# Designing a minibinder against 4a-hydroxytetrahydrobiopterin dehydratase

The target is 4a-hydroxytetrahydrobiopterin dehydratase: MFVRFIVLLLVSFNQGFAKTCKLSEAELSQALPHLEAAGWALTETGDAIERIFTFSDSNEAFGFMTRCALKAESINHHPKWSNVYNRVAVTLTTHDVGGLSNLDLNMAVFMVELAG

The starting binder is: SAEEDEIDFLAPMGRAIMKEIRRRGMSEADLERLFREVAKLATPEQVENTIAGAKRAIARLEREAPGDPRIKPIKELLEILERIRAQSRKLAAQ

A model of the two together, with the target as the first chain:
Amino acid sequence: MFVRFIVLLLVSFNQGFAKTCKLSEAELSQALPHLEAAGWALTETGDAIERIFTFSDSNEAFGFMTRCALKAESINHHPKWSNVYNRVAVTLTTHDVGGLSNLDLNMAVFMVELAG
Amino acid sequence: SAEEDEIDFLAPMGRAIMKEIRRRGMSEADLERLFREVAKLATPEQVENTIAGAKRAIARLEREAPGDPRIKPIKELLEILERIRAQSRKLAAQ
Repeated sequence: MFVRFIVLLLVSFNQGFAKTCKLSEAELSQALPHLEAAGWALTETGDAIERIFTFSDSNEAFGFMTRCALKAESINHHPKWSNVYNRVAVTLTTHDVGGLSNLDLNMAVFMVELAG
Repeated sequence: SAEEDEIDFLAPMGRAIMKEIRRRGMSEADLERLFREVAKLATPEQVENTIAGAKRAIARLEREAPGDPRIKPIKELLEILERIRAQSRKLAAQ
């Protein structure tokens, strides 16, 4: 599991950042346990992951969103999200491929790391 | 830019991997086994390209933003990648 997650990150780096690559069923199966352990859940349709991030106050939630927005702009890949007080509800998906891509994985890892 | 994209991928990658190594309390024997298993699954080209990316990212950050907090996790990642490459070479040598 940890081995395969490292391999997936190596593969994702080598696919490039301007290029959107749909995760294969095998790649998703190997990433999903790690994403779930980090608080993400696959949606009922199977084409997106969702997580609610909860912070100590609304300022921390806004700071998280601001930093994520900078990241999203840099890779030209933006989440669907909403904020109520100290909670940020995030959905990651790639419409162009009808599912999850390397860009969703990139954002998911970034958001989890940022949130600490 | 392409280099900014590399930095923004590689720093969180290094942090995520190091966080998990620390959480598991991995010994040197555990790390050797981890890196050997990664070397069996990743191609040498994938490892080499990621090493090159880490070196470019470090060089740019040290030149343009010395003390940037992204430098440390990319250096830690580079160390990991070099150890994976060493395991790949050991596997090839039998």

All structures and binding outcomes here are computer predictions, not measurements.

## Helix 2 and the target's N-terminal helix

Problem. Binder L34, in helix 2, packs against target F2, V3 and I6. Does L34F improve the predicted affinity?

Solution. No, predicted affinity drops. F34 keeps target F2 and V3 but loses I6, and binder R24 loses target F2. The rigid ring probably fits this hydrophobic patch less well than leucine.

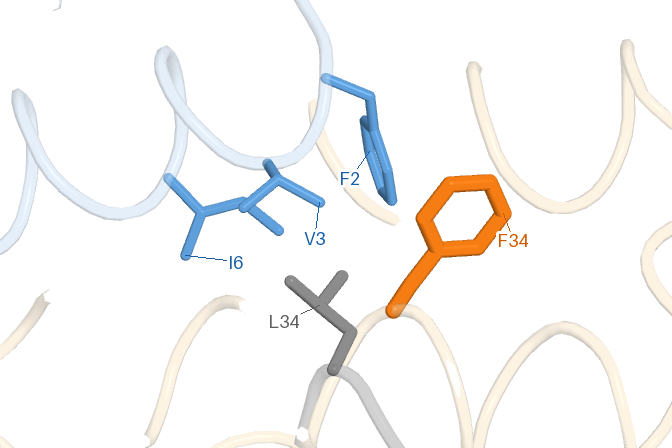
L34F beside target F2, V3 and I6, with the old side chain gray, the new one orange and target residues blue. These views use one predicted model apiece and draw its polar contacts as dashes; the text counts only contacts that most of the models share.

Problem. Binder K19, in helix 1, only grazes target E113, while L34 sits on the same patch as before. With K19Y/L34F, would modelled binding get stronger?

Solution. No, it would weaken. Y19 finds no lasting contact and F34 again misses target I6, although binder P12 gains target V109. L34F alone may account for the decline.

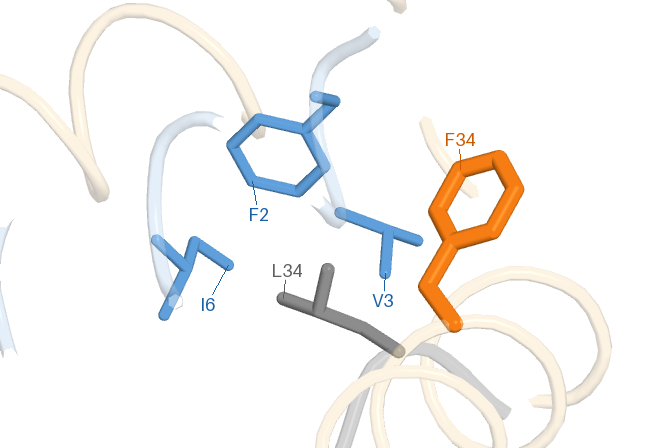
L34F beside target F2, V3 and I6.

## Helix 3 and its neighbours

Problem. Binder L41, in helix 2, rests on target V7, and binder E45, in helix 3, brushes target N14. Does L41M/E45F give better predicted affinity than the parent sequence?

Solution. No, about equal affinity. M41 keeps target V7 and adds R4, while F45 still only brushes N14. Methionine plausibly preserves leucine's nonpolar role.

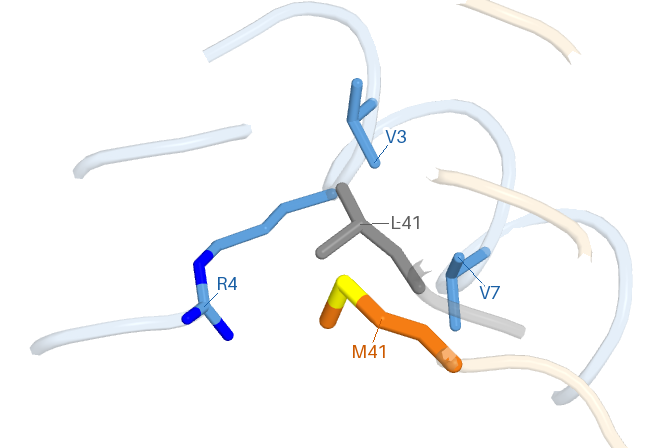
L41M beside target V3, R4 and V7.

Problem. Binder R15, in helix 1, lies against target E113. Binder Q46, in helix 3, packs against target N14 and shares a backbone hydrogen bond with it. Is R15D/Q46G expected to make the binder stick better?

Solution. No, it makes predicted binding worse, and the complex cannot be placed reliably. Aspartate might repel target E113, and glycine might loosen helix 3, but their effects cannot be separated.

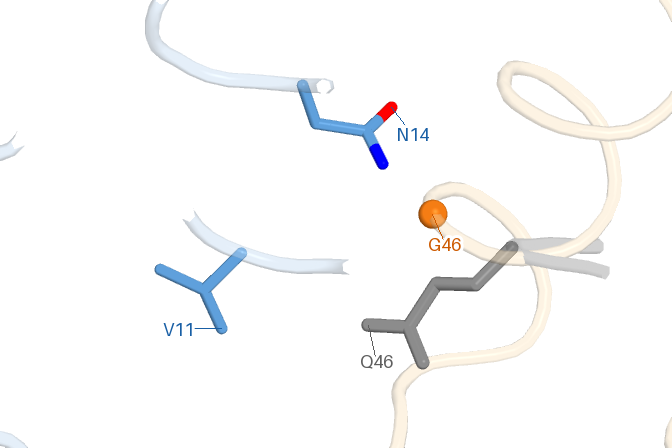
Q46G beside target V11 and N14.

## Contacts along helices 1 and 2

Problem. In helix 1, binder E6 touches target F13 and binder E20 touches target F2. Can you tell whether E6L/E20Y improves the computed affinity?

Solution. It drops. Both new residues keep their aromatic partners, but binder I21 and R24 lose target F2. The bulky tyrosine may displace its neighbours, though neither edit is tested alone.

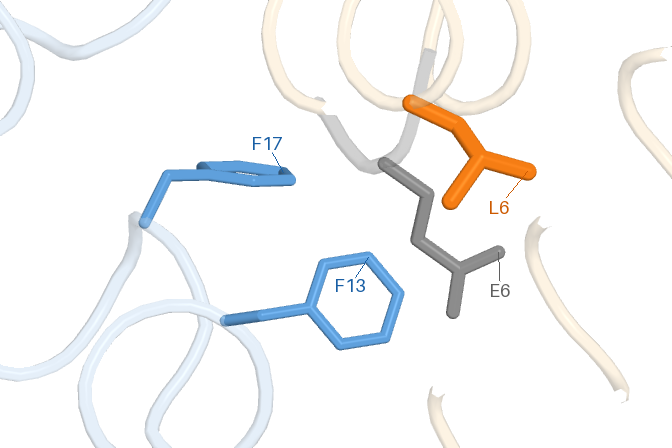
E6L beside target F13 and F17.

Problem. In helix 2, binder E37 contacts target V3, and binder V38 contacts target V3 and I6. If the binder carried E37R/V38Y, would predicted binding strengthen?

Solution. No, it would weaken sharply, leaving no trustworthy pose. Tyrosine may be too large for valine's space, and arginine reverses a charge near target R4. Either could contribute.

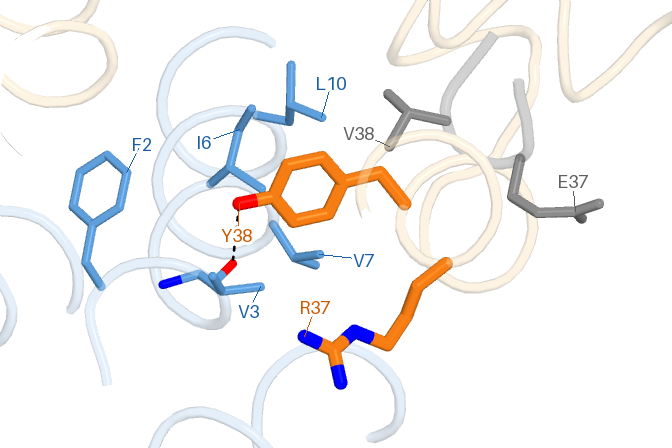
E37R/V38Y beside target F2, V3, I6, V7 and L10.

Problem. Binder D8, in helix 1, shares a backbone hydrogen bond with target K71. Does D8N beat the parent sequence in predicted affinity?

Solution. No, the two are about equal. N8 keeps the bond, suggesting that the negative charge matters little here.

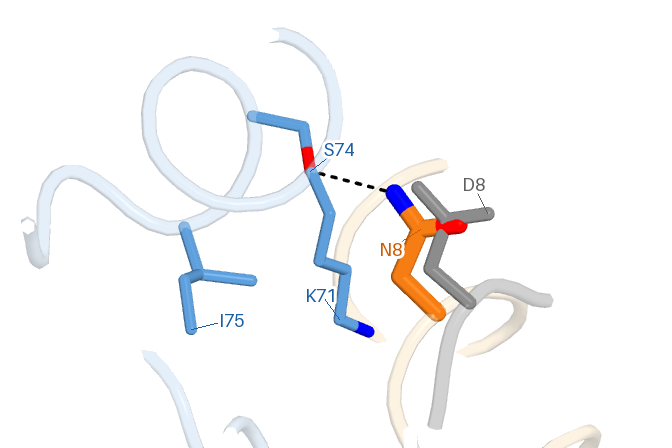
D8N beside target K71, S74 and I75.

Problem. Binder P12, within helix 1, packs against target F110, while binder E32, in helix 2, has no regular target partner. In your view, does P12L/E32D help the modelled binder stick?

Solution. Yes, predicted binding improves greatly, and this candidate becomes the parent sequence. L12 keeps target F110, and D32 remains out of contact. Binder A2 now reaches target F17 and A18, and binder K19 forms a salt bridge with target E113. Proline lacks the backbone NH that helical hydrogen bonding needs, so replacing it may let helix 1 settle along the target. That is an inference, since the edits come together.

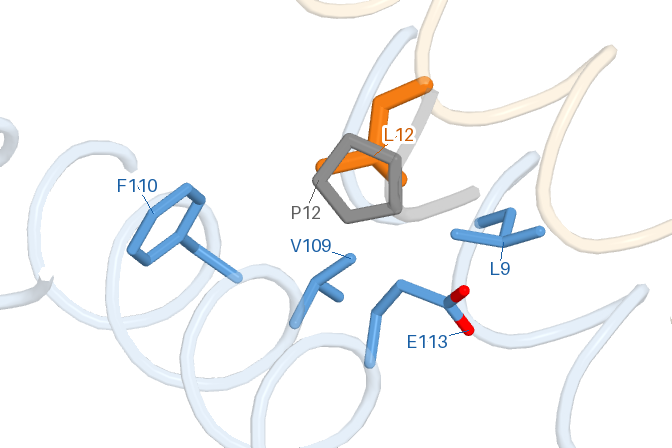
P12L beside target L9, V109, F110 and E113.

## Around target F17 and V7

Problem. Binder A2, at the start of helix 1, lies against target loop residues F17 and A18. Does A2F raise the predicted affinity?

Solution. No, affinity falls. The phenylalanine touches the same two residues, so the contacts do not explain the loss.

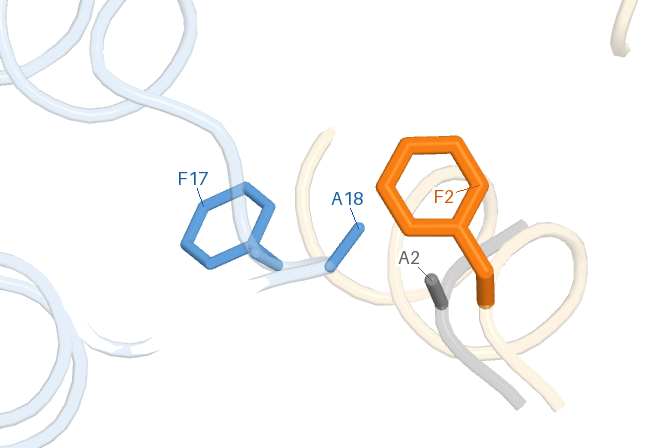
A2F beside target F17 and A18.

Problem. In the parent sequence, binder L41 packs against target V7 and H34. Would L41E strengthen computed binding?

Solution. No, it would be much weaker. E41 keeps both partners and gains hydrogen bonds with target Q30 and H34. Elsewhere the packing shifts: binder F9 loses target F13, binder M13 loses target L10, and binder I17 loses target L9. A charge beside valine probably costs more than the new bonds repay, which fits the earlier tolerance of methionine.

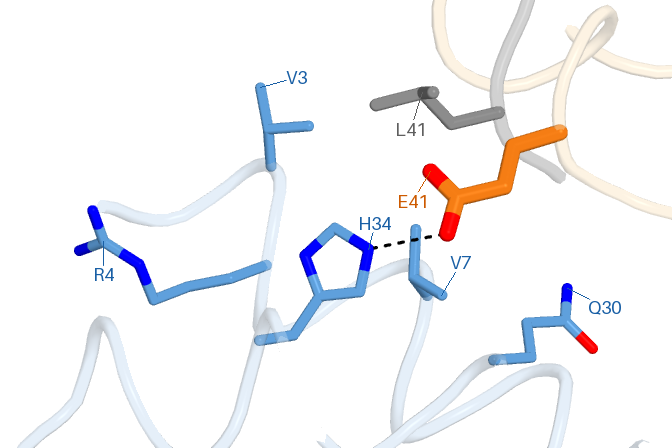
L41E beside target V3, R4, V7, Q30 and H34.

Problem. Binder F9, in helix 1, nestles among target L9, S12, F13, F17, N106 and V109. Does F9Q offer better predicted affinity than the parent sequence?

Solution. No, far poorer affinity. Of those partners, Q9 retains only F17. A polar side chain apparently cannot replace the ring in this largely hydrophobic pocket.

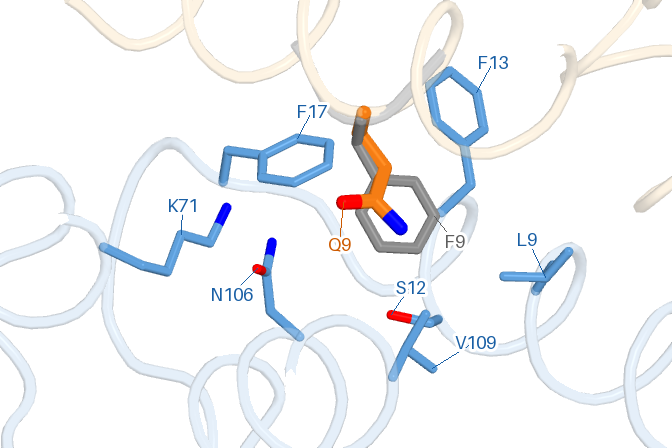
F9Q beside target L9, S12, F13, F17, K71, N106 and V109.

## The target-facing side of helix 1

Problem. Binder R24, at the end of helix 1, packs against target F2. Is R24I predicted to make the binder stick better?

Solution. Yes, it improves predicted binding and is carried forward. I24 makes only slight contact with target F2, so extra packing does not explain the gain. Removing a flexible, charged side chain from a hydrophobic neighbourhood may help.

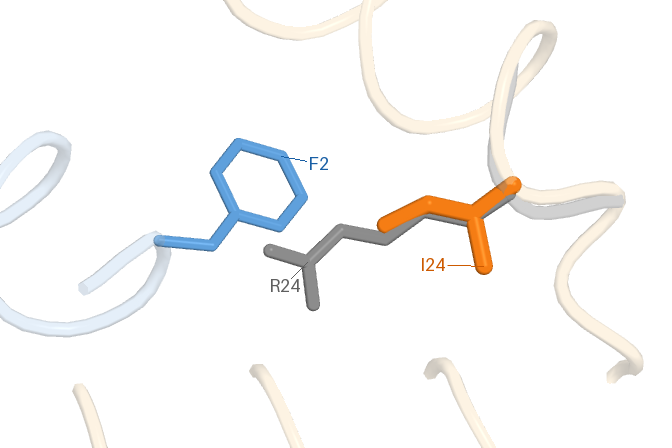
R24I beside target F2.

Problem. Binder M13, in helix 1, contacts target L9 and L10, and binder I84, in helix 4, grazes target I6. Does M13I/I84V improve the modelled affinity?

Solution. No, it drops steeply. I13 keeps only target L9, and V84 has no lasting contact. Binder I17 also loses target F2 and L9, and binder A2 loses target F17. Isoleucine may lack methionine's reach, although the shorter residue at 84 could share the blame.

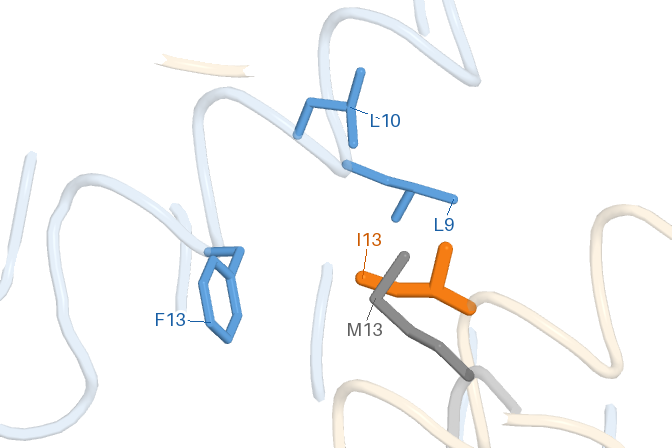
M13I beside target L9, L10 and F13.

Problem. Binder A16, in helix 1, sits against target E113, and binder E45 skims target N14. With A16R/E45Y, would predicted binding get stronger?

Solution. No, it would weaken greatly. R16 meets target F5 instead of pairing with E113, while Y45 still only skims N14. Binder A2 and D5 lose their hold on the target's F17 loop. An aromatic residue at 45 was tolerated earlier, so crowding by arginine is the likelier cause, though it is not isolated.

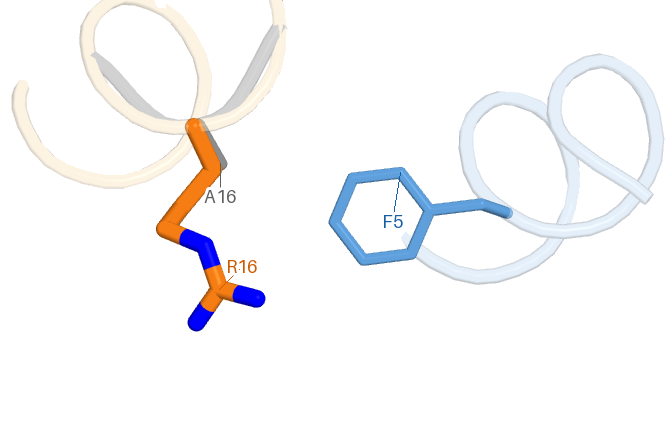
A16R beside target F5, with the old binder laid onto the new pose.

Problem. Binder D5, early in helix 1, touches target F17. Does D5M surpass the parent sequence in expected affinity?

Solution. No, it gives poorer affinity, even though M5 keeps target F17 and adds I75. The contacts offer no explanation, but aspartate near a helix's N-terminus often stabilizes it, and that benefit may be lost.

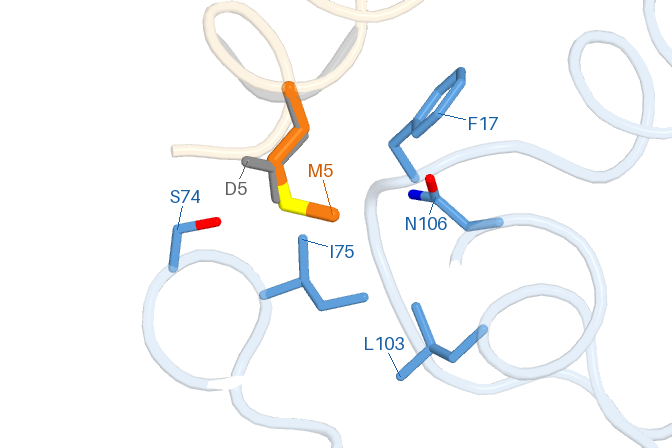
D5M beside target F17, S74, I75, L103 and N106.

Problem. Binder E20 rests on target F2, while binder E79, in helix 4, has no persistent target contact. Does E20G/E79P tighten predicted binding?

Solution. Yes, predicted binding improves, and both edits are kept. G20 hardly meets target F2, and P79 stays off the interface. Binder I24 now packs against target F2, while binder I17 loses it. Removing the glutamate may give the ring room to settle, consistent with the poorer candidate carrying tyrosine here, but E79P may also contribute.

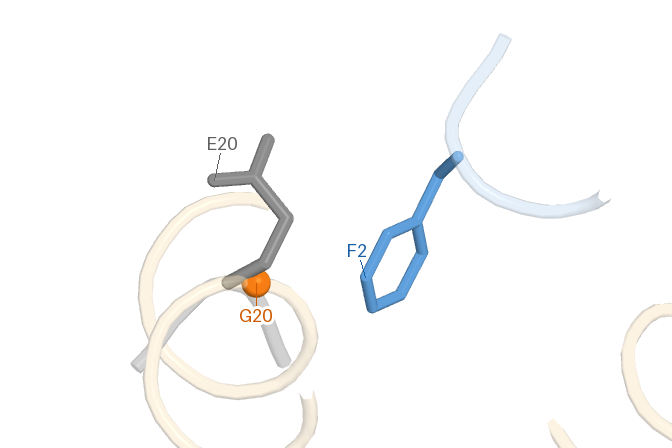
E20G beside target F2.

## What the target wants

The best design carries P12L/E20G/R24I/E32D/E79P. Its modelled interface is confident, and its predicted binding is far better than the starting binder's.

Its sequence is: SAEEDEIDFLALMGRAIMKGIRRIGMSEADLDRLFREVAKLATPEQVENTIAGAKRAIARLEREAPGDPRIKPIKELLPILERIRAQSRKLAAQ

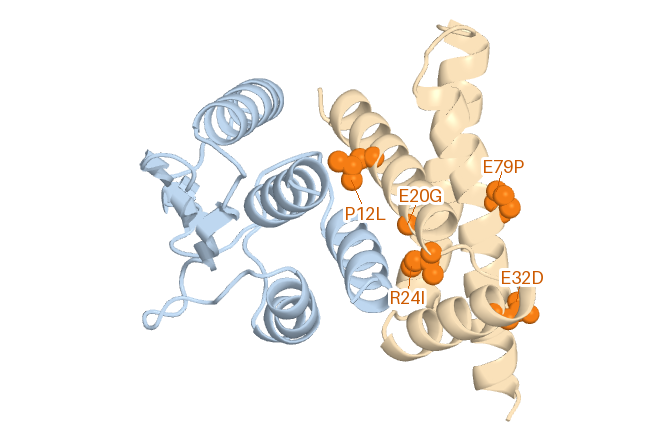
The final complex, with the target pale blue, the binder pale orange and side chains that differ from the start as orange spheres.

The predictions favor a hydrophobic face along the target's N-terminal helix. The clearest needs are binder F9 in the pocket around target L9, F13 and F17, binder L34 against target F2, V3 and I6, and an uncharged, nonpolar binder residue 41 on target V7. Binder I21, I24 and M26 gather around target F2. Paired edits suggest, less firmly, leucine rather than proline at binder position 12, methionine at 13, and small side chains at 16, 20 and 38.

Polar contacts complete the modelled interface: binder K19 pairs with target E113, and binder Q46, N49 and T50 hydrogen-bond with target N14. Binder position 8 accepts either aspartate or asparagine.

The predictions disfavor glutamine at binder position 9, glutamate at 41, phenylalanine at 2 or 34, and methionine at 5. Extra bulk or an extra contact does not by itself improve predicted binding to this target.